# Mutations in a minibinder against a DUF3718 protein

The target is the DUF3718 domain-containing protein from Paraglaciecola.

Target sequence: MKKIIIGSIITAGILLTGSAQAKYIDKNTEANLVKICEAIKSNSRIRLNLAIEDSGITAKAVSKGLVCNGYDPVTFAIINKAQNTAKFMARKGNVDYEALLAKL

Starting binder sequence: NDDEEEEGLVPFVFSGDDLLFIAMRDDRNKEYLVSVRRKGEEPENFELKDRKLYDRVMKLFYKLVKEGKSASEIFENLVSFIRKNQ

In silico complex, binder last:
Amino acid sequence: MKKIIIGSIITAGILLTGSAQAKYIDKNTEANLVKICEAIKSNSRIRLNLAIEDSGITAKAVSKGLVCNGYDPVTFAIINKAQNTAKFMARKGNVDYEALLAKL
Amino acid sequence: NDDEEEEGLVPFVFSGDDLLFIAMRDDRNKEYLVSVRRKGEEPENFELKDRKLYDRVMKLFYKLVKEGKSASEIFENLVSFIRKNQ
């Protein structure tokens, strides 16, 4: 059987508008950012590293600028008892982990 | 070091039970984006005209969260504010 059936739904119409200059946070970008915050919460350094890579955002930008539910990445990890991702993010952002932990 | 730090994309995520608020600031390209939605709904997306408006939106968001406003109150206040000032 020919492949004609498989392609008709996915490609319809979207390619015609792909050059639009709308600047917005699309659903993939939304999902990637939420995935970084969830990875911080998960305490998995591997998951966190992959989420940052998939996002296209540098680890430095994440460590310096990302806010998850009102918290910076290190604090967010700490309040979620995620020591491994807390240390990971502290290292990436040059944060004194022990000093921050003592305040919390 | 701080003087040589590249100004890149700066993401902000608030993922609550009933509200998803995402903002992205890129000062190098002068792009300021906000997405806000309630659980189960499609987002309202905005491109903000400048960093000043971006900072005002962020300040409003923080204020509403600190005041303990509901997801609907936060959503409606943010969308109204942005539409008025965009």

All structures and binding outcomes here are computed predictions, not measurements.

1. The first candidate changes the starting binder's Leu33 to Trp. This third-strand leucine rests against target Lys23, Tyr24 and Ile25. The candidate scores far below the start, which remains the current lead. No reliable complex is predicted, perhaps because the large indole cannot fit against this target loop.

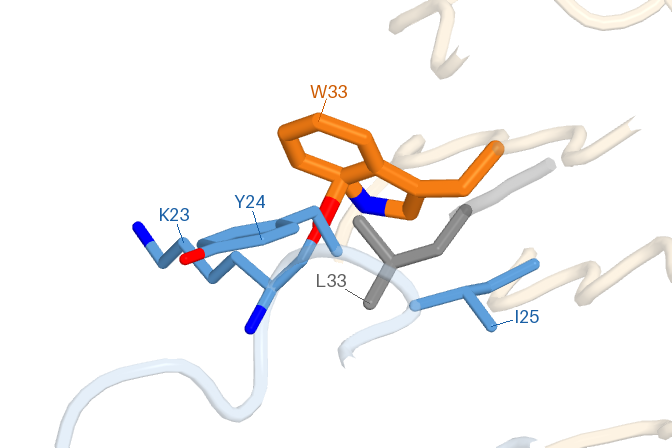
Binder Leu33 to Trp beside target Lys23, Tyr24 and Ile25, with the old side chain gray, the new one orange and target residues blue. Only one of the repeated predictions is pictured each time, with dashes for its possible hydrogen bonds; the text follows the consensus of the predictions, so the two can differ.

2. Val13 to Met alters the binder's first strand, where valine touches target Leu33 and Cys37 and pairs its backbone with target Val67 and Asn69. This candidate is predicted to bind worse than the current lead. Its placement is uncertain, but the site may prefer a short, branched side chain that favors strand geometry.

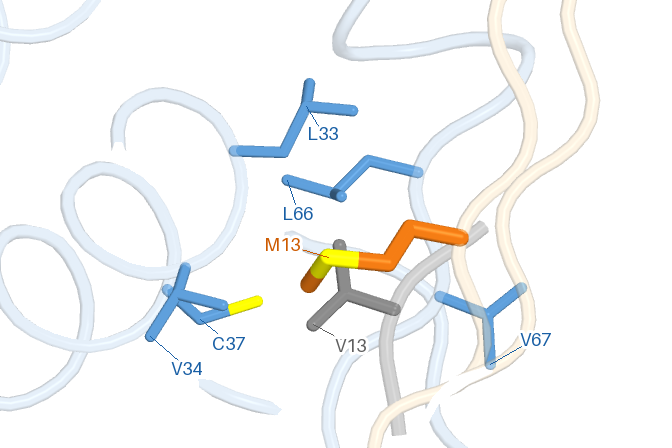
Binder Val13 to Met near target Leu33, Cys37 and Val67.

3. On the same strand, Pro11 to Glu replaces a ring that contacts target Leu33 and Leu66. The result falls far below the current lead. No dependable binding arrangement emerges, and the cost of burying a charge between leucines is a likely cause.

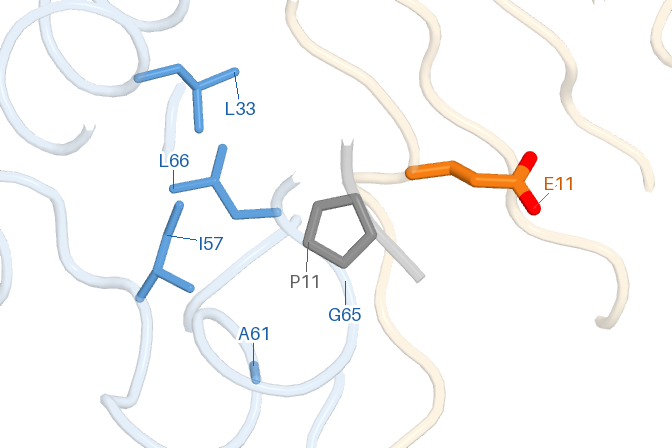
Binder Pro11 to Glu near target Leu33, Ile57 and Leu66.

4. This candidate combines Pro11 to Asp with Leu33 to Phe. The binder's proline meets target Leu33 and Leu66, while its leucine meets target Lys23 through Ile25. Predicted binding is far worse than for the current lead. The complex cannot be modelled with confidence, and the new charge, the added bulk or both could be responsible.

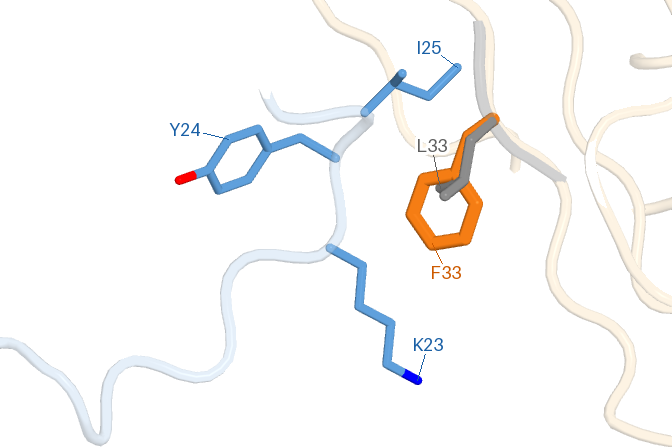
Binder Leu33 to Phe, overlaid on the earlier design's pose, beside target Lys23, Tyr24 and Ile25.

5. In the binder's second strand, Ile22 to Tyr replaces a side chain lying against target Ile25 and Glu30. The candidate scores far below the current lead. Its position on the target is unresolved; plausibly the rigid ring needs more room than isoleucine leaves.

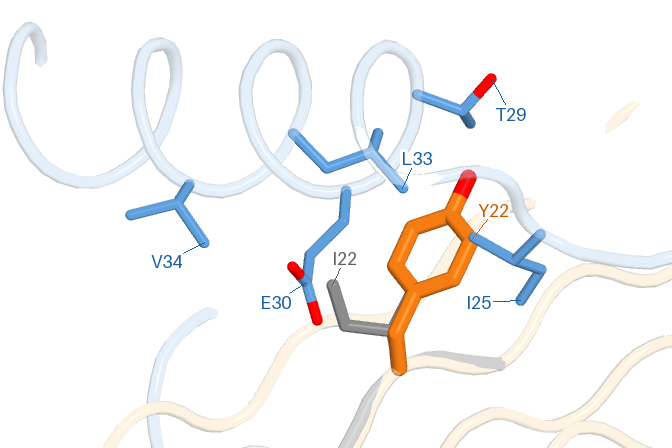
Binder Ile22 to Tyr, overlaid on the earlier design's pose, near target Ile25, Glu30 and Leu33.

6. Further along that strand, Met24 to Arg changes a residue touching target Ile25, Thr29 and Leu33. It is predicted to bind worse than the current lead. The new contacts are uncertain, but a charged group probably suits this largely nonpolar patch less than methionine does.

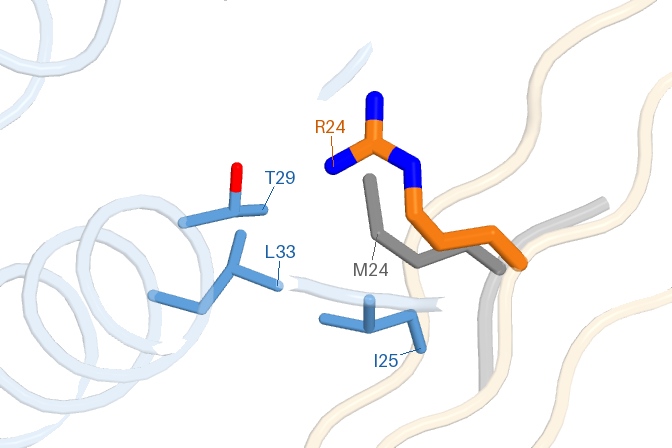
Binder Met24 to Arg beside target Ile25, Thr29 and Leu33.

7. Phe14 to Tyr adds a hydroxyl to a first-strand ring that leans on target Asn69. The candidate scores about level with the current lead and is not kept. Tyrosine makes the same contact, suggesting that the hydroxyl adds little.

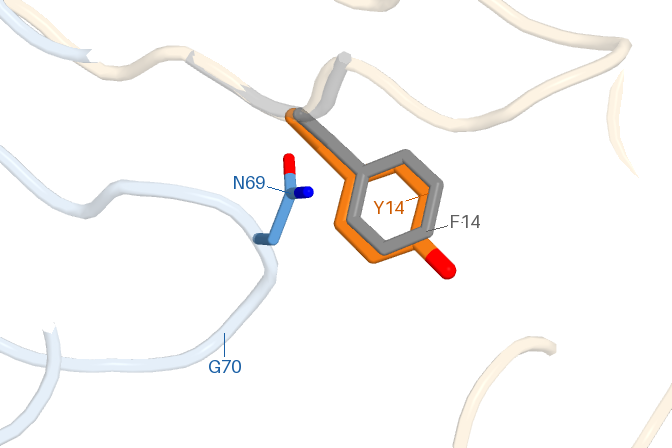
Binder Phe14 to Tyr beside target Asn69 and Gly70.

8. Glu42 to Asp shortens a binder loop residue that forms a salt bridge with target Lys27. Predicted binding is essentially unchanged, and the current lead stays. The binder shifts on the target but retains the bridge, so either acid appears to serve.

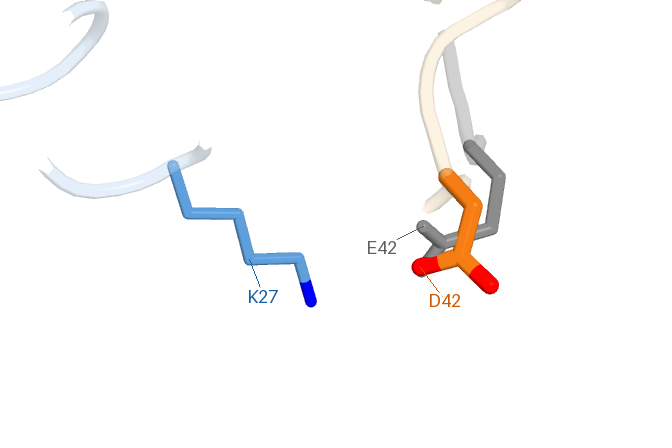
Binder Glu42 to Asp beside target Lys27.

9. Ser15 to Lys and Glu47 to Gln come together. The first-strand serine has a backbone hydrogen bond to target Asn69, and the fourth-strand glutamate touches target Lys23. The pair scores far above the current lead and replaces it. Lys15 keeps the hydrogen bond and reaches target Val34, while Gln47 hydrogen-bonds to the backbone of target Lys23. Lysine's longer hydrocarbon stem or glutamine's amide could explain the gain, but their effects cannot be separated.

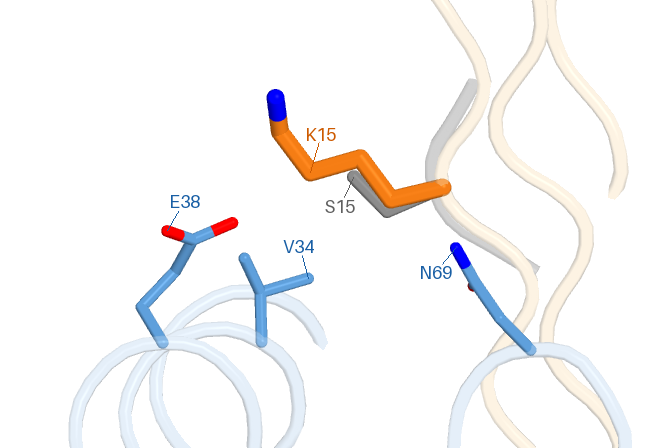
Binder Ser15 to Lys, with the old binder overlaid on the new pose, near target Val34, Glu38 and Asn69.

10. Val10 to His changes a first-strand residue that only grazes target Gly65. This candidate is predicted to bind better and becomes the current lead. Histidine's contact with that glycine is just as marginal, so the contacts do not explain the gain.

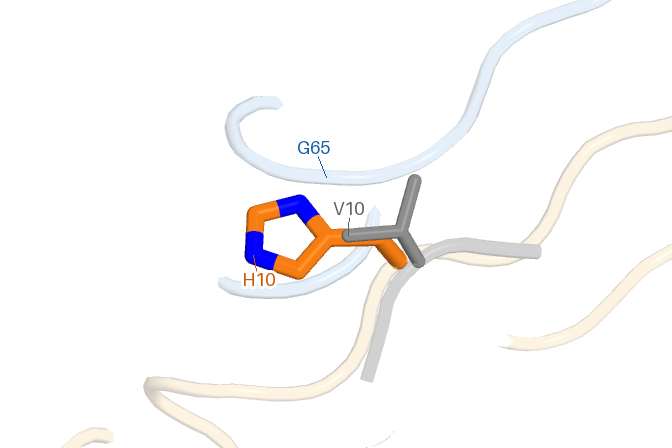
Binder Val10 to His beside target Gly65.

11. Phe14 to Tyr is now paired with Leu33 to Glu. The binder's phenylalanine touches target Asn69, and its leucine lies along target Lys23 through Ile25. The candidate scores below the current lead. Both new residues keep those contacts, and Glu33 adds hydrogen bonds to the backbone of target Tyr24 and Ile25. Binder Glu31 also gains contact with target Tyr24, but binder Leu9, Met24 and Asn45 lose their packing against target Ile57, Leu33 and Tyr24, respectively. Since Tyr14 alone is neutral in an earlier background, glutamate is the likelier cause, its hydrogen bonds perhaps failing to repay the burial of a charge.

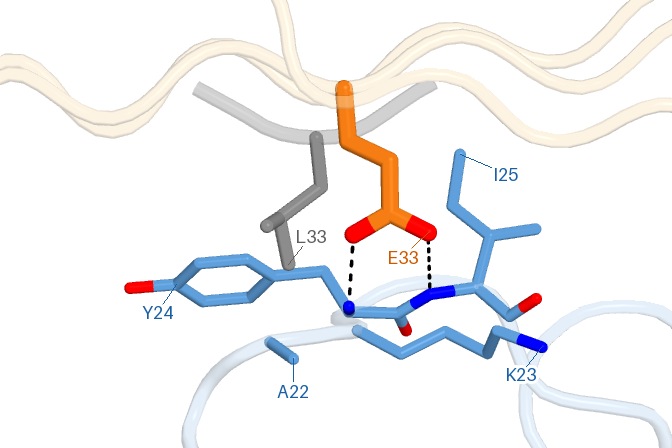
Binder Leu33 to Glu beside target Ala22, Lys23, Tyr24 and Ile25.

12. Pro43 to Met alters a binder loop residue that just brushes target Glu30. Predicted binding is far worse than for the current lead. Methionine makes fuller contact with that glutamate, which does not itself explain the drop; proline's rigidity may help shape the loop.

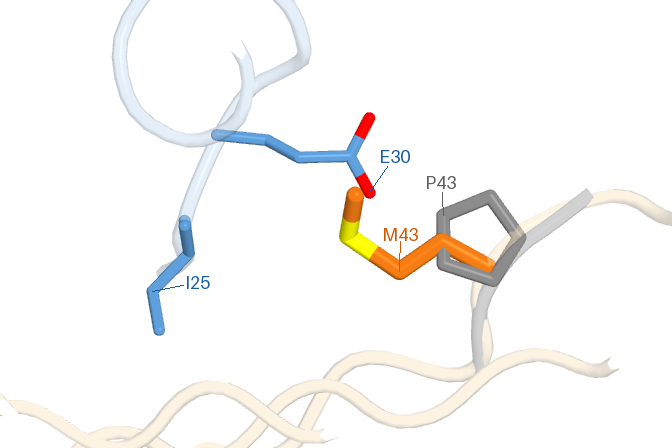
Binder Pro43 to Met near target Ile25 and Glu30.

13. Val13 to Gly removes the first-strand side chain that meets target Leu33 and Cys37. The candidate scores far below the current lead. No trustworthy complex results. Glycine offers neither valine's nonpolar surface nor its preference for strands, and with the methionine result this suggests that size and branching matter here.

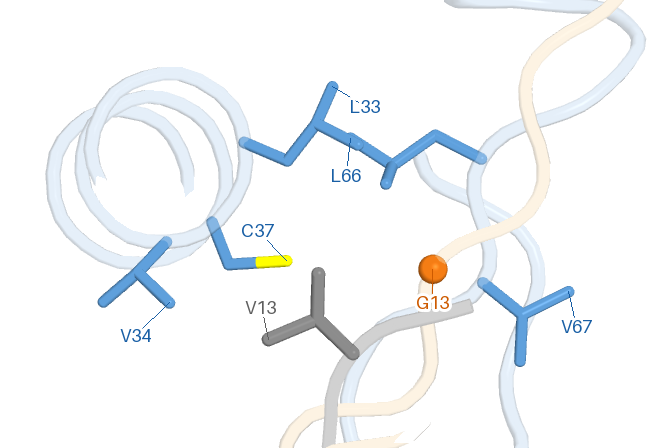
Binder Val13 to Gly near target Leu33, Cys37 and Val67.

14. This candidate joins Lys15 to Tyr with Asn45 to Tyr. The lysine touches target Val34 and has a backbone hydrogen bond to target Asn69; the fourth-strand asparagine rests on target Tyr24. The pair is predicted to bind far worse than the current lead. Tyr15 keeps lysine's interactions, packs against target Cys37, Glu38 and Asn69, and hydrogen-bonds to that glutamate, while Tyr45 moves to target Ile25 and Asp26. Binder Ser35 gains a hydrogen bond to target Glu30, and binder Met24 loses target Leu33. These contacts do not account for the drop, and neither mutation can be singled out.

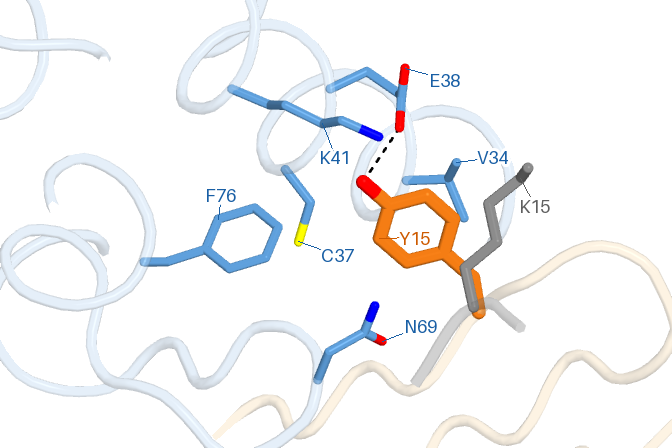
Binder Lys15 to Tyr near target Val34, Cys37, Glu38 and Asn69.

15. In the binder's first helix, Glu6 to Gln neutralizes a residue that hydrogen-bonds to target Thr58 and touches target Ala61. The candidate scores far above the current lead and takes its place. Gln6 keeps both interactions, contacts target Ile57 and hydrogen-bonds to the backbone of target Gly56 and Thr58. Binder Asp3 also meets target Thr58, although binder Lys15 and Met24 lose contact with target Val34 and Leu33, respectively. Unlike a carboxylate, an amide can donate hydrogen bonds, which probably suits this loop's backbone.

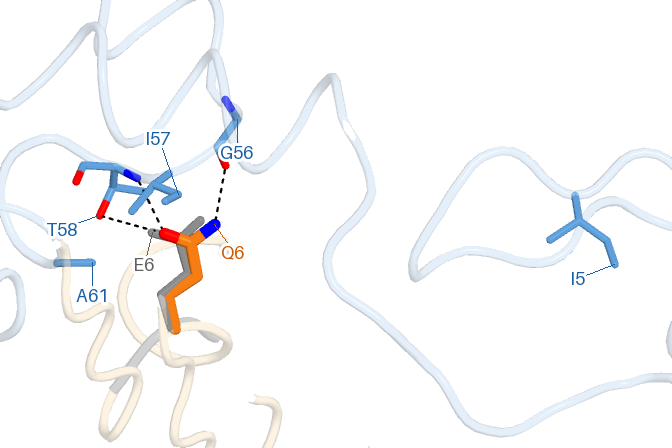
Binder Glu6 to Gln near target Gly56, Ile57, Thr58 and Ala61.

16. Pro11 to Leu accompanies Lys15 to Arg. The proline touches target Leu33, Gly65 and Leu66 and pairs its backbone with target Val67; the lysine now forms a salt bridge with target Glu38. The candidate scores about the same as the current lead, which is retained. Leu11 trades packing against target Gly65 for a backbone hydrogen bond and reaches target Ile57. Arg15 keeps the bridge and touches target Val34, while binder Met24 regains target Thr29 and Leu33. Each mutation preserves its position's nonpolar or positive character, which may explain the tie, though opposing effects could also cancel.

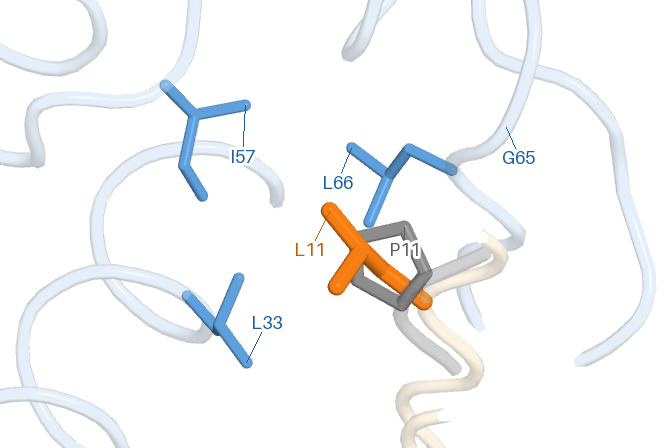
Binder Pro11 to Leu near target Leu33, Ile57, Gly65 and Leu66.

Candidate 15 is the best design overall and is predicted to bind far better than the start. It carries Glu6 to Gln, Val10 to His, Ser15 to Lys and Glu47 to Gln.

Final binder sequence: NDDEEQEGLHPFVFKGDDLLFIAMRDDRNKEYLVSVRRKGEEPENFQLKDRKLYDRVMKLFYKLVKEGKSASEIFENLVSFIRKNQ

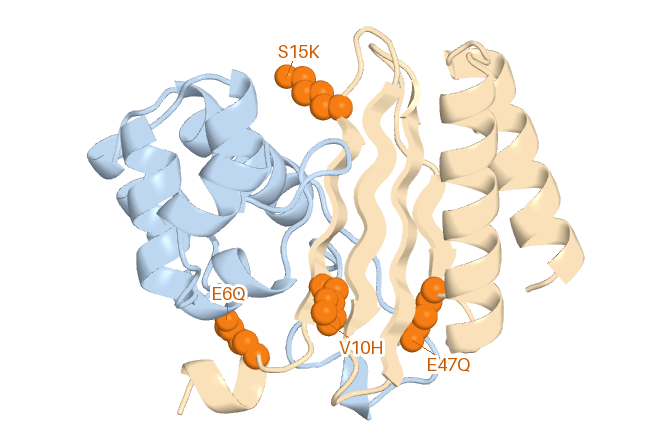
The final complex, with the target pale blue, the binder pale orange and side chains that differ from the start as orange spheres.

The predictions favor a binder whose first strand pairs with the backbone of target Val67 and Asn69, with a nonpolar residue at position 11 and a compact, branched valine at 13 facing target Leu33. Binder Ile22, Met24 and Leu33 cover target Ile25, where medium-sized nonpolar side chains appear to suit best.

Around this core, they favor glutamine at binder position 6 for the target loop from Gly56 to Thr58. Lysine at 15, near target Glu38, and glutamine at 47, near target Lys23, are favored as a pair. Histidine at 10 and proline at 43 are preferred for reasons the contacts leave open, while 14 accepts Phe or Tyr and 42 either acid. The changes to avoid in the binder are charges at 11, 24 and probably 33, large rings at 22 and 33, Gly or Met at 13, and tyrosines together at 15 and 45.